# Side-chain swaps in a minibinder against a Cytophagia transporter

The target was a transporter from Cytophagia, possibly a single domain of it.

Target sequence: MIPNTIISYSVQTLGWLGTVLFIISYVQLNRGVWTLRDTKFHVYNILGSVFLVIDTVYDFSYAAAAANFFWGIVAFYGLIKFRNHGKTKSEELTEK

Starting minibinder sequence: PSHLERMKAKRDRIIYLIQAITFKQMYIDNNPGTDMAATYAAEIVEDREDLAETFGELLDLLA

Folding the sequences together gives this model.
């Protein structure tokens, strides 16, 4: 299959969007706004990983693709693990 | 390598470092006081330095 120019631009756009998501997640974690228990942090990492896997596989960058694939799995695990914990805890404790 | 390829390499490095730091932080939170947690804490310091340097290199490529 010969790469389509529209597909190539779309894939590259997804890759850079994924990069922005990772940067946002890191910045917010570093500033203390998000923690490793926040589901938003894991959602950003999952989306970033998916987008980067698409981009890096399209570019035949298999080392980067493998790293992003693995990280997507880790982030998905974190999302499930902390999804209920953060939501229930925050809502119940703020009732006054 | 083309300008875009160099930018993508820096991008991929940045993403890898973010992932590595996050993974090590998760390990420390789950396994405090172990020798491996101490090792990861030291590695995070180096990884953050590498991340800042690589991000600067990416910004230089944009200029």
């Amino acid at each position: 299959m010969i790469p389509n120019t529209i597909i190539s631009y779309s894939v590259q756009t997804l890759g850079w969007l994924g990069t922005v998501l990772f940067i946002i997640s890191y910045v917010q974690l570093n500033r203390g706004v998000w923690t490793l228990r926040d589901t938003k942090f894991h959602v950003y990492n999952i989306l970033g990983s998916v987008f980067l896997v698409i981009d890096t596989v399209y570019d035949f960058s298999y080392a980067a693709a493998a790293a992003n694939f693995f990280w997507g799995i880790v982030a998905f695990y974190g999302l499930i693990k902390f999804r209920n914990h953060g939501k229930t805890k925050s809502e119940e404790l703020t009732e006054k | 390598p083309s300008h875009l390829e160099r930018m993508k390499a820096k991008r991929d490095r940045i993403i890898y470092l973010i992932q590595a730091i996050t993974f090590k932080q998760m390990y420390i939170d789950n396994n405090p006081g172990t020798d491996m947690a101490a090792t990861y804490a030291a590695e995070i310091v180096e990884d953050r330095e590498d991340l800042a340097e690589t991000f600067g290199e990416l910004l230089d490529l944009l200029a």

All structures, and all gains, losses and unchanged outcomes described here, were computed rather than measured.

## Helix contacts from target Trp16 to Leu36

Step 1 swapped binder arginine 11 to isoleucine and methionine 26 to phenylalanine. Arg11 had lain against target Trp16, Thr19 and Leu52 and formed a salt bridge with Asp55, while Met26 had touched target Leu36. The pair was predicted to diminish binding sharply relative to the reference, meaning the best design so far, here the starting one. The complex could not be modelled reliably. Losing the salt bridge was a plausible cause, although the swaps were not separated.

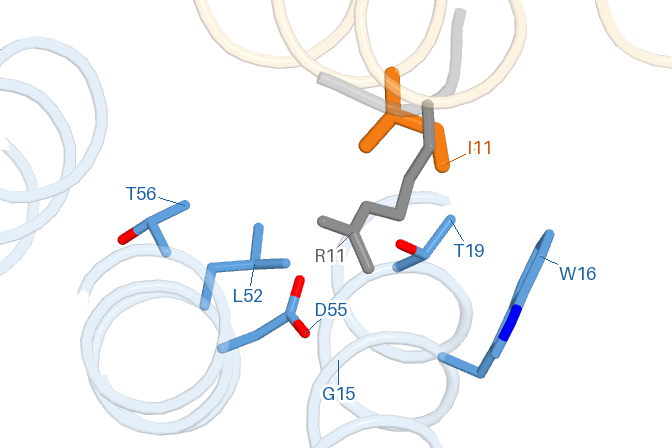
Arginine 11 to isoleucine near target Trp16, Thr19, Leu52 and Asp55, with the old side chain gray, the new one orange and target residues blue. Dashes in these pictures mark polar contacts in a single prediction; a bond that most other predictions lack is treated as absent in the text.

Step 2 changed methionine 7 to isoleucine and arginine 48 to alanine. Met7 had rested on target Trp16, and Arg48 had hydrogen-bonded to target Asn30. The predicted effect was neutral, and the reference stayed. Ile7 still met Trp16, Ala48 made no lasting contact, and binder Ile18 left target Phe22. The hydrogen bond seemed dispensable in this combination.

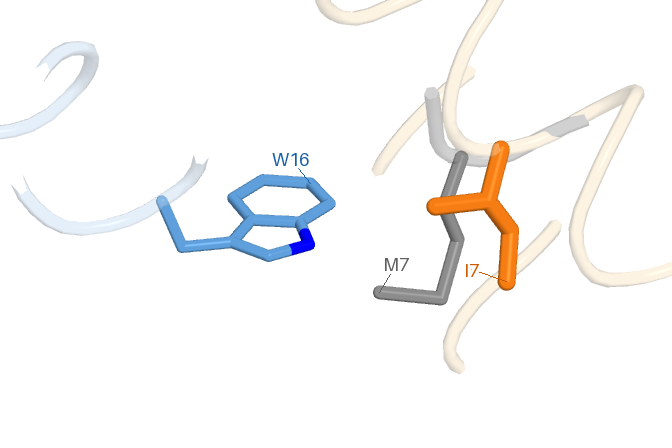
Methionine 7 to isoleucine beside target Trp16.

In step 3, aspartate 12 to valine replaced a residue that grazed target Leu52 and Ala64. Predicted binding was essentially unchanged, and the swap was not kept. Val12 had no persistent partner, suggesting that its hydrophobic surface went unused.

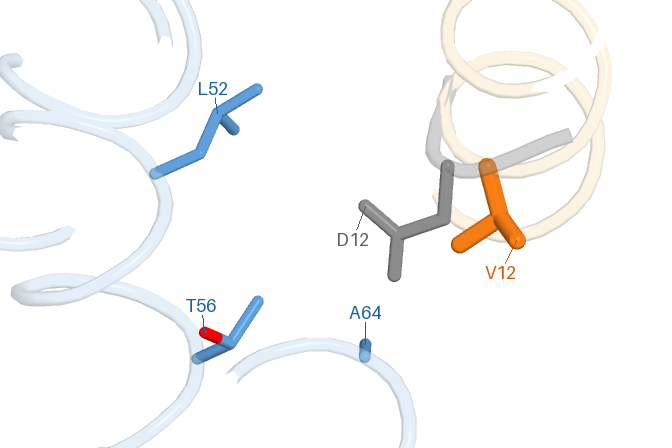
Aspartate 12 to valine near target Leu52, Thr56 and Ala64.

Step 4 combined glutamine 25 to lysine with aspartate 29 to tyrosine, both at positions that only brushed target Leu36. The pair was predicted to be neutral and was set aside. Lys25 hydrogen-bonded to target Asn30, Tyr29 leaned on target Leu36, and binder Met26 reached target Phe82. These added contacts brought no evident advantage.

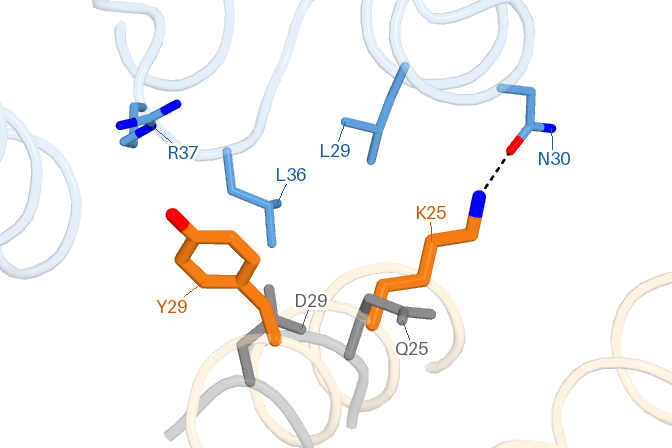
Aspartate 29 to tyrosine and glutamine 25 to lysine near target Leu29, Asn30, Leu36 and Arg37.

Step 5 swapped leucine 4 to phenylalanine and isoleucine 21 to leucine. Leu4 had skimmed target Gln12, and Ile21 had sat against target Tyr26. Together the swaps were predicted to diminish binding. Phe4 settled against Gln12, Leu21 retained Tyr26, and binder Phe55 gained target Ile23, so the contacts did not explain the loss.

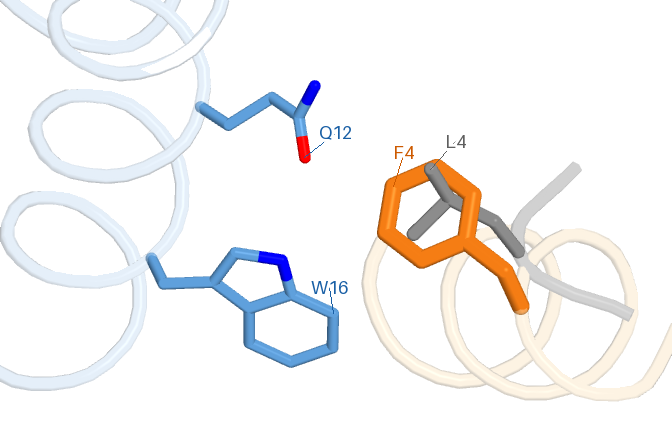
Leucine 4 to phenylalanine beside target Gln12 and Trp16.

## The surface around target Phe22, Tyr26 and Leu29

Step 6 changed isoleucine 15 to valine, where the old side chain had nestled among target Thr19, Phe22 and Leu52. This was predicted to boost binding, and the variant became the reference. Val15 kept the same partners. Valine is also β-branched and nonpolar but one carbon smaller, so it probably fitted a tight space more easily.

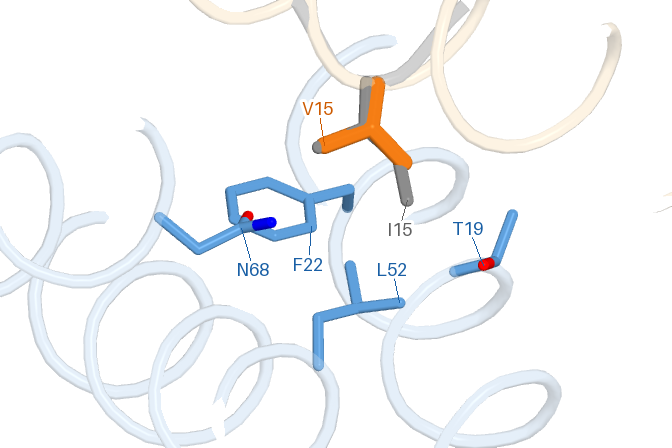
Isoleucine 15 to valine among target Thr19, Phe22, Leu52 and Asn68.

Step 7 paired glutamine 25 to methionine with leucine 51 to valine. Gln25 had lightly touched target Leu29 and Leu36, and Leu51 had rested on target Tyr26. The combination was predicted to be beneficial, and both swaps were carried forward. Met25 packed against Leu29, while Val51 kept Tyr26. A flexible nonpolar chain may have suited the target leucine better than an amide, though either swap could have supplied the gain.

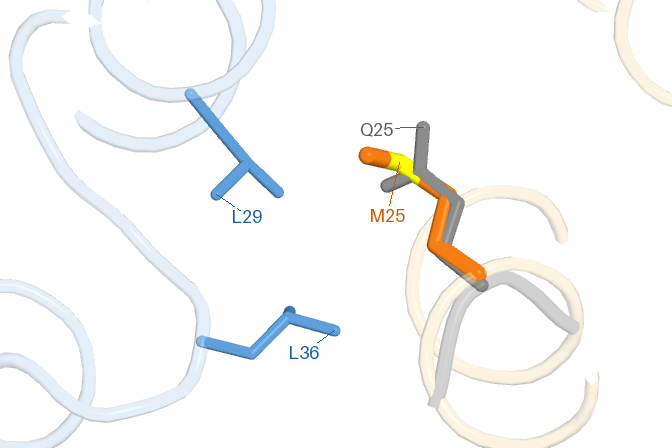
Glutamine 25 to methionine beside target Leu29 and Leu36.

In step 8, the swaps were isoleucine 18 to tyrosine and methionine 25 to tyrosine. Ile18 had contacted target Ile23 and Tyr26, and Met25 target Leu29. A strongly deleterious effect was predicted. Tyr18 met target Phe22 and Tyr26 and hydrogen-bonded to Asn45, but Tyr25 made only glancing contacts, and binder Val15 lost target Thr19. One or both rings may have been too bulky for the helix to seat closely.

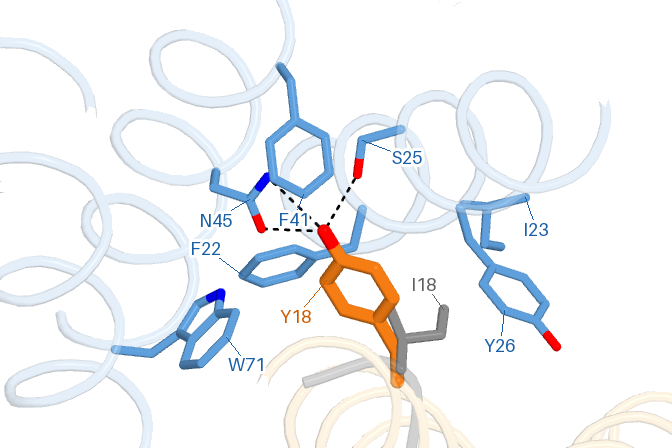
Isoleucine 18 to tyrosine near target Phe22, Ile23, Tyr26 and Asn45.

Step 9 changed methionine 26 to valine and arginine 48 to asparagine. Met26 had spanned target Leu36 and Trp71, and Arg48 had hydrogen-bonded to target Asn30. Binding was predicted to diminish. Val26 kept only Leu36, and Asn48 bonded to target Tyr26 instead. Shorter reach at either position could have been responsible.

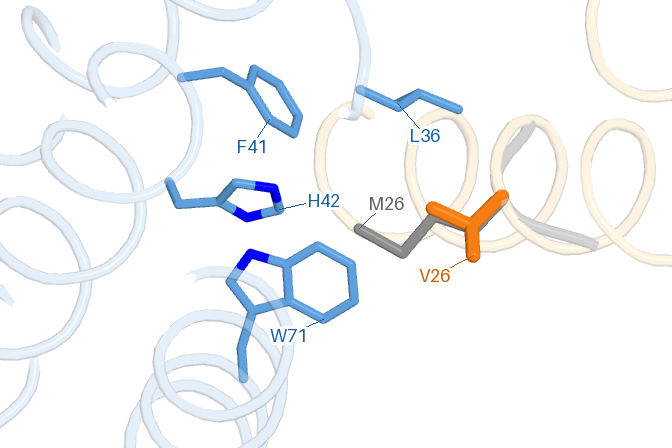
Methionine 26 to valine near target Leu36, Phe41, His42 and Trp71.

Step 10, isoleucine 14 to valine, altered a residue with no stable target contact. It was predicted to be neutral and was not retained. Val14 was likewise unengaged, which probably explained the indifference.

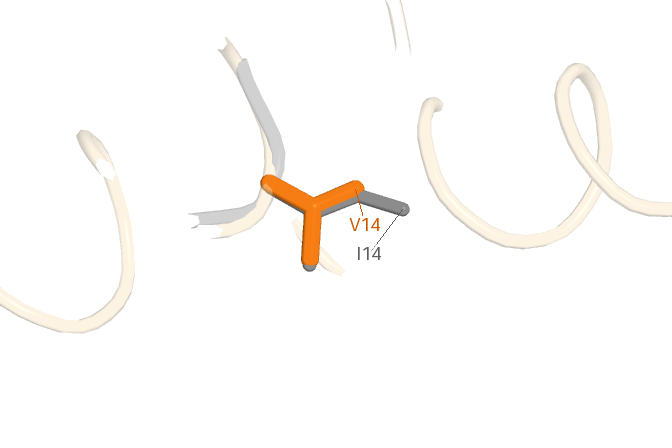
Isoleucine 14 to valine, with no target residue near enough to be drawn.

Step 11 swapped isoleucine 18 to leucine and methionine 25 to leucine. The former had touched target Ile23 and Tyr26, the latter target Leu29. The pair was predicted to be deleterious. Leu18 added target Phe22, but Leu25 merely grazed target Leu29 and Leu36, and binder Val51 lost target Tyr26. With hydrophobicity conserved, side-chain shape was the likely cause.

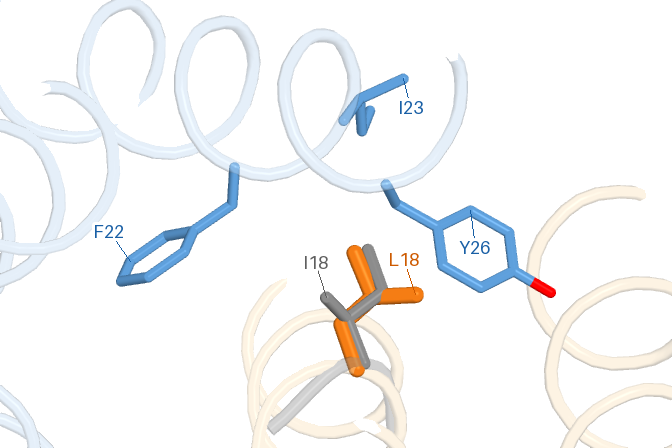
Isoleucine 18 to leucine beside target Phe22, Ile23 and Tyr26.

Step 12 combined valine 15 to phenylalanine with aspartate 29 to glutamate. Val15 had contacted target Thr19, Phe22 and Leu52; Asp29 had touched target Leu36 and formed a salt bridge with Arg37. This variant was predicted to diminish binding greatly. Glu29 kept both partners and, like binder Met26, gained target Phe82. Phe15 left Thr19 and extended to target Ser49, Asn68 and Trp71. Meanwhile, binder Gln19 lost its hydrogen bond to Asn68, and binder Thr22 and Met26 lost Trp71, suggesting that the ring displaced its neighbours.

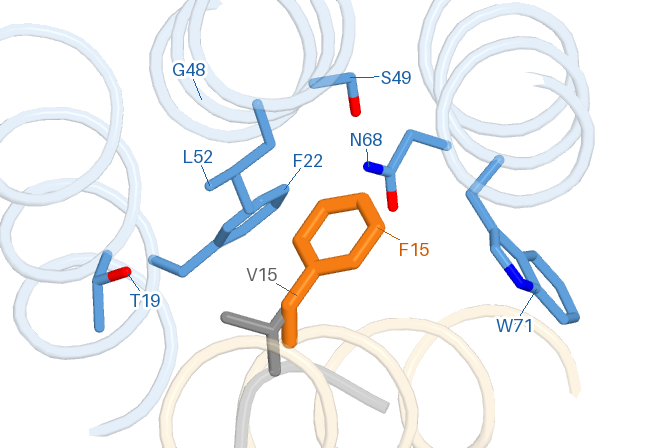
Valine 15 to phenylalanine among target Thr19, Phe22, Ser49, Leu52, Asn68 and Trp71.

In step 13, arginine 48 to isoleucine replaced the hydrogen-bond partner of target Asn30. The predicted effect was deleterious. Ile48 only brushed target Tyr26, and binder Val51 lost that ring. Because alanine had been tolerated in step 2, albeit in another background, disturbed packing may have mattered more than the missing bond.

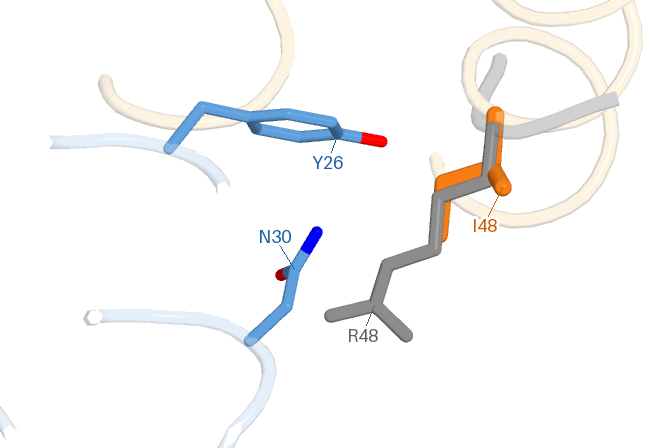
Arginine 48 to isoleucine beside target Tyr26 and Asn30.

## The region of target Leu52, Asp55 and Trp71

Step 14 changed aspartate 12 to asparagine and leucine 62 to methionine. Asp12 had skimmed target Thr56 and Ala64, while Leu62 had no consistent partner. The pair was predicted to boost binding and entered the reference. Asn12 lightly touched target Leu52, Thr56 and Ala64, and Met62 remained unengaged, so the contacts offered little explanation. Removing a negative charge near target Asp55 and Asp59 might have helped, but uncharged valine had brought no gain in step 3.

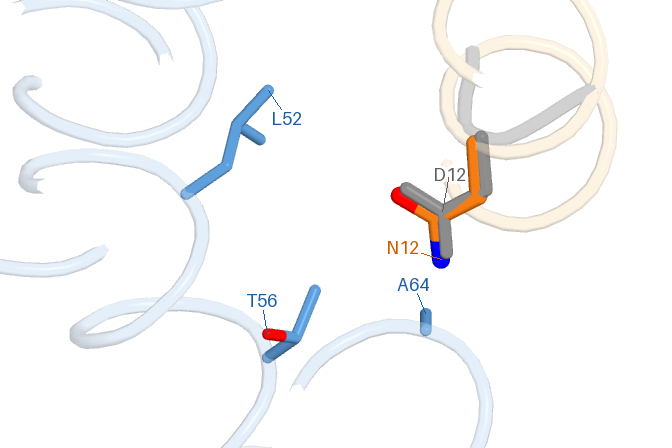
Aspartate 12 to asparagine near target Leu52, Thr56 and Ala64.

Step 15 swapped phenylalanine 23 to tyrosine at a contact with target Trp71. The prediction was neutral, leaving the reference in place. Tyr23 maintained the contact, and its hydroxyl apparently added little.

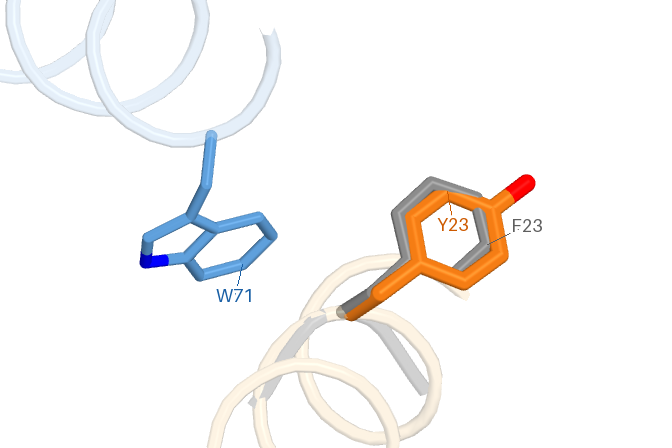
Phenylalanine 23 to tyrosine beside target Trp71.

Step 16, valine 15 to asparagine, changed the residue lying against target Thr19, Phe22 and Leu52. It was predicted to diminish binding. Asn15 kept those partners and hydrogen-bonded to Thr19, while binder Gln19 lost Phe22. The new bond probably did not repay the cost of burying an amide in largely nonpolar surroundings.

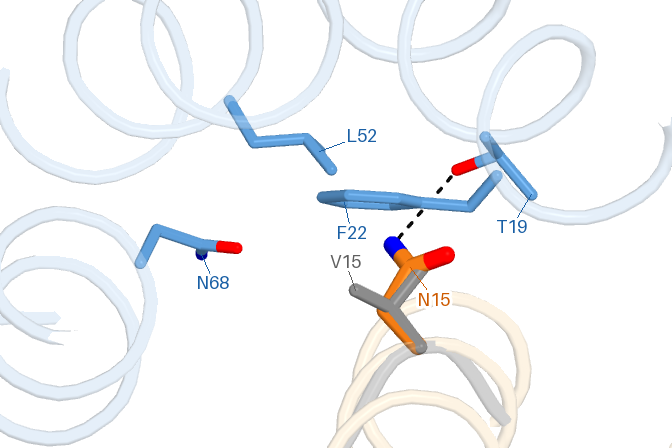
Valine 15 to asparagine among target Thr19, Phe22, Leu52 and Asn68.

Step 17 changed arginine 11 to histidine. Arg11 had stretched across target Trp16, Thr19 and Leu52 and paired with Asp55. The swap was predicted to be strongly deleterious. His11 retained Trp16 and Thr19, hydrogen-bonding to the latter, but lost Leu52 and Asp55. Binder Met7, Lys8 and Gln19 also lost target Trp16, Asp55 and Phe22, respectively. Consistent with step 1, the site appeared to need arginine's length and positive charge.

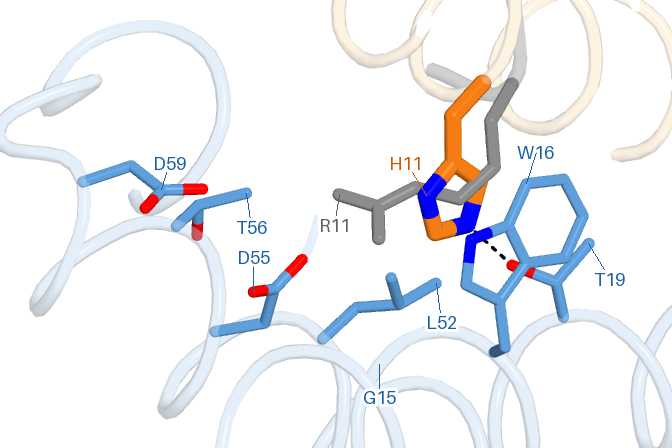
Arginine 11 to histidine near target Trp16, Thr19, Leu52, Asp55 and Asp59.

Step 18 combined valine 15 to isoleucine with glutamine 19 to lysine. Val15 had touched target Thr19, Phe22 and Leu52; Gln19 had lain against target Phe22 and Trp71 and hydrogen-bonded to Asn68. Binding was predicted to diminish sharply. Both new residues kept these contacts, and binder Met26 gained target Val74. However, binder Lys8 lost its salt bridge to target Asp55 and its packing against Asp59, and binder Arg11 lost target Leu52. Reversing step 6 probably contributed, and a partly buried lysine charge may have added to the penalty.

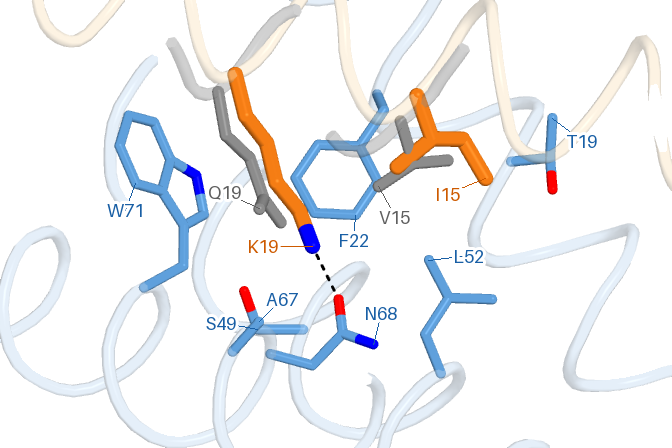
Glutamine 19 to lysine and valine 15 to isoleucine near target Thr19, Phe22, Leu52, Asn68 and Trp71.

## The interface as a whole

The best design was the reference from step 14, predicted to bind far better than the start. It carried aspartate 12 to asparagine, isoleucine 15 to valine, glutamine 25 to methionine, leucine 51 to valine and leucine 62 to methionine.

Final sequence: PSHLERMKAKRNRIVYLIQAITFKMMYIDNNPGTDMAATYAAEIVEDREDVAETFGELLDLMA

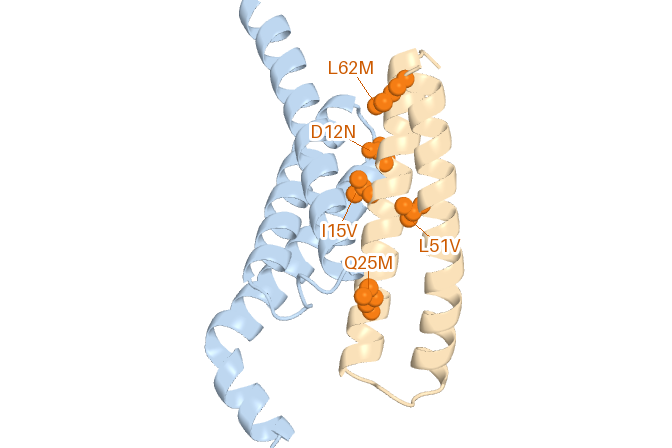
The final complex, with the target pale blue, the binder pale orange and side chains differing from the start as orange spheres.

The predictions favored an interface carried mainly by the binder's first helix. Toward one end, long cationic side chains, Lys8 and Arg11, met the acidic patch of target Asp55 and Asp59. Binder position 15 suited a small nonpolar residue, with valine preferred to isoleucine or asparagine. Further along, the favored design placed Ile18 and Ile21 on target Tyr26, a neutral Gln19 at target Asn68, and Thr22, an aromatic residue 23 and Met26 around target Trp71. Flexible Met25 reached target Leu29, and Asp29 paired with target Arg37. From the second helix, Arg48, Val51 and Leu58 met target Asn30, Tyr26 and Trp16, respectively.

The predictions disfavored replacing binder Arg11, burying an amide at position 15 or placing isoleucine at 48. Paired swaps also argued, less directly, against large rings at binder positions 15 and 18, lysine at 19, and leucine or tyrosine at 25. Overall, they favored a close fit that preserved neighbouring interactions over extra contacts made at those neighbours' expense.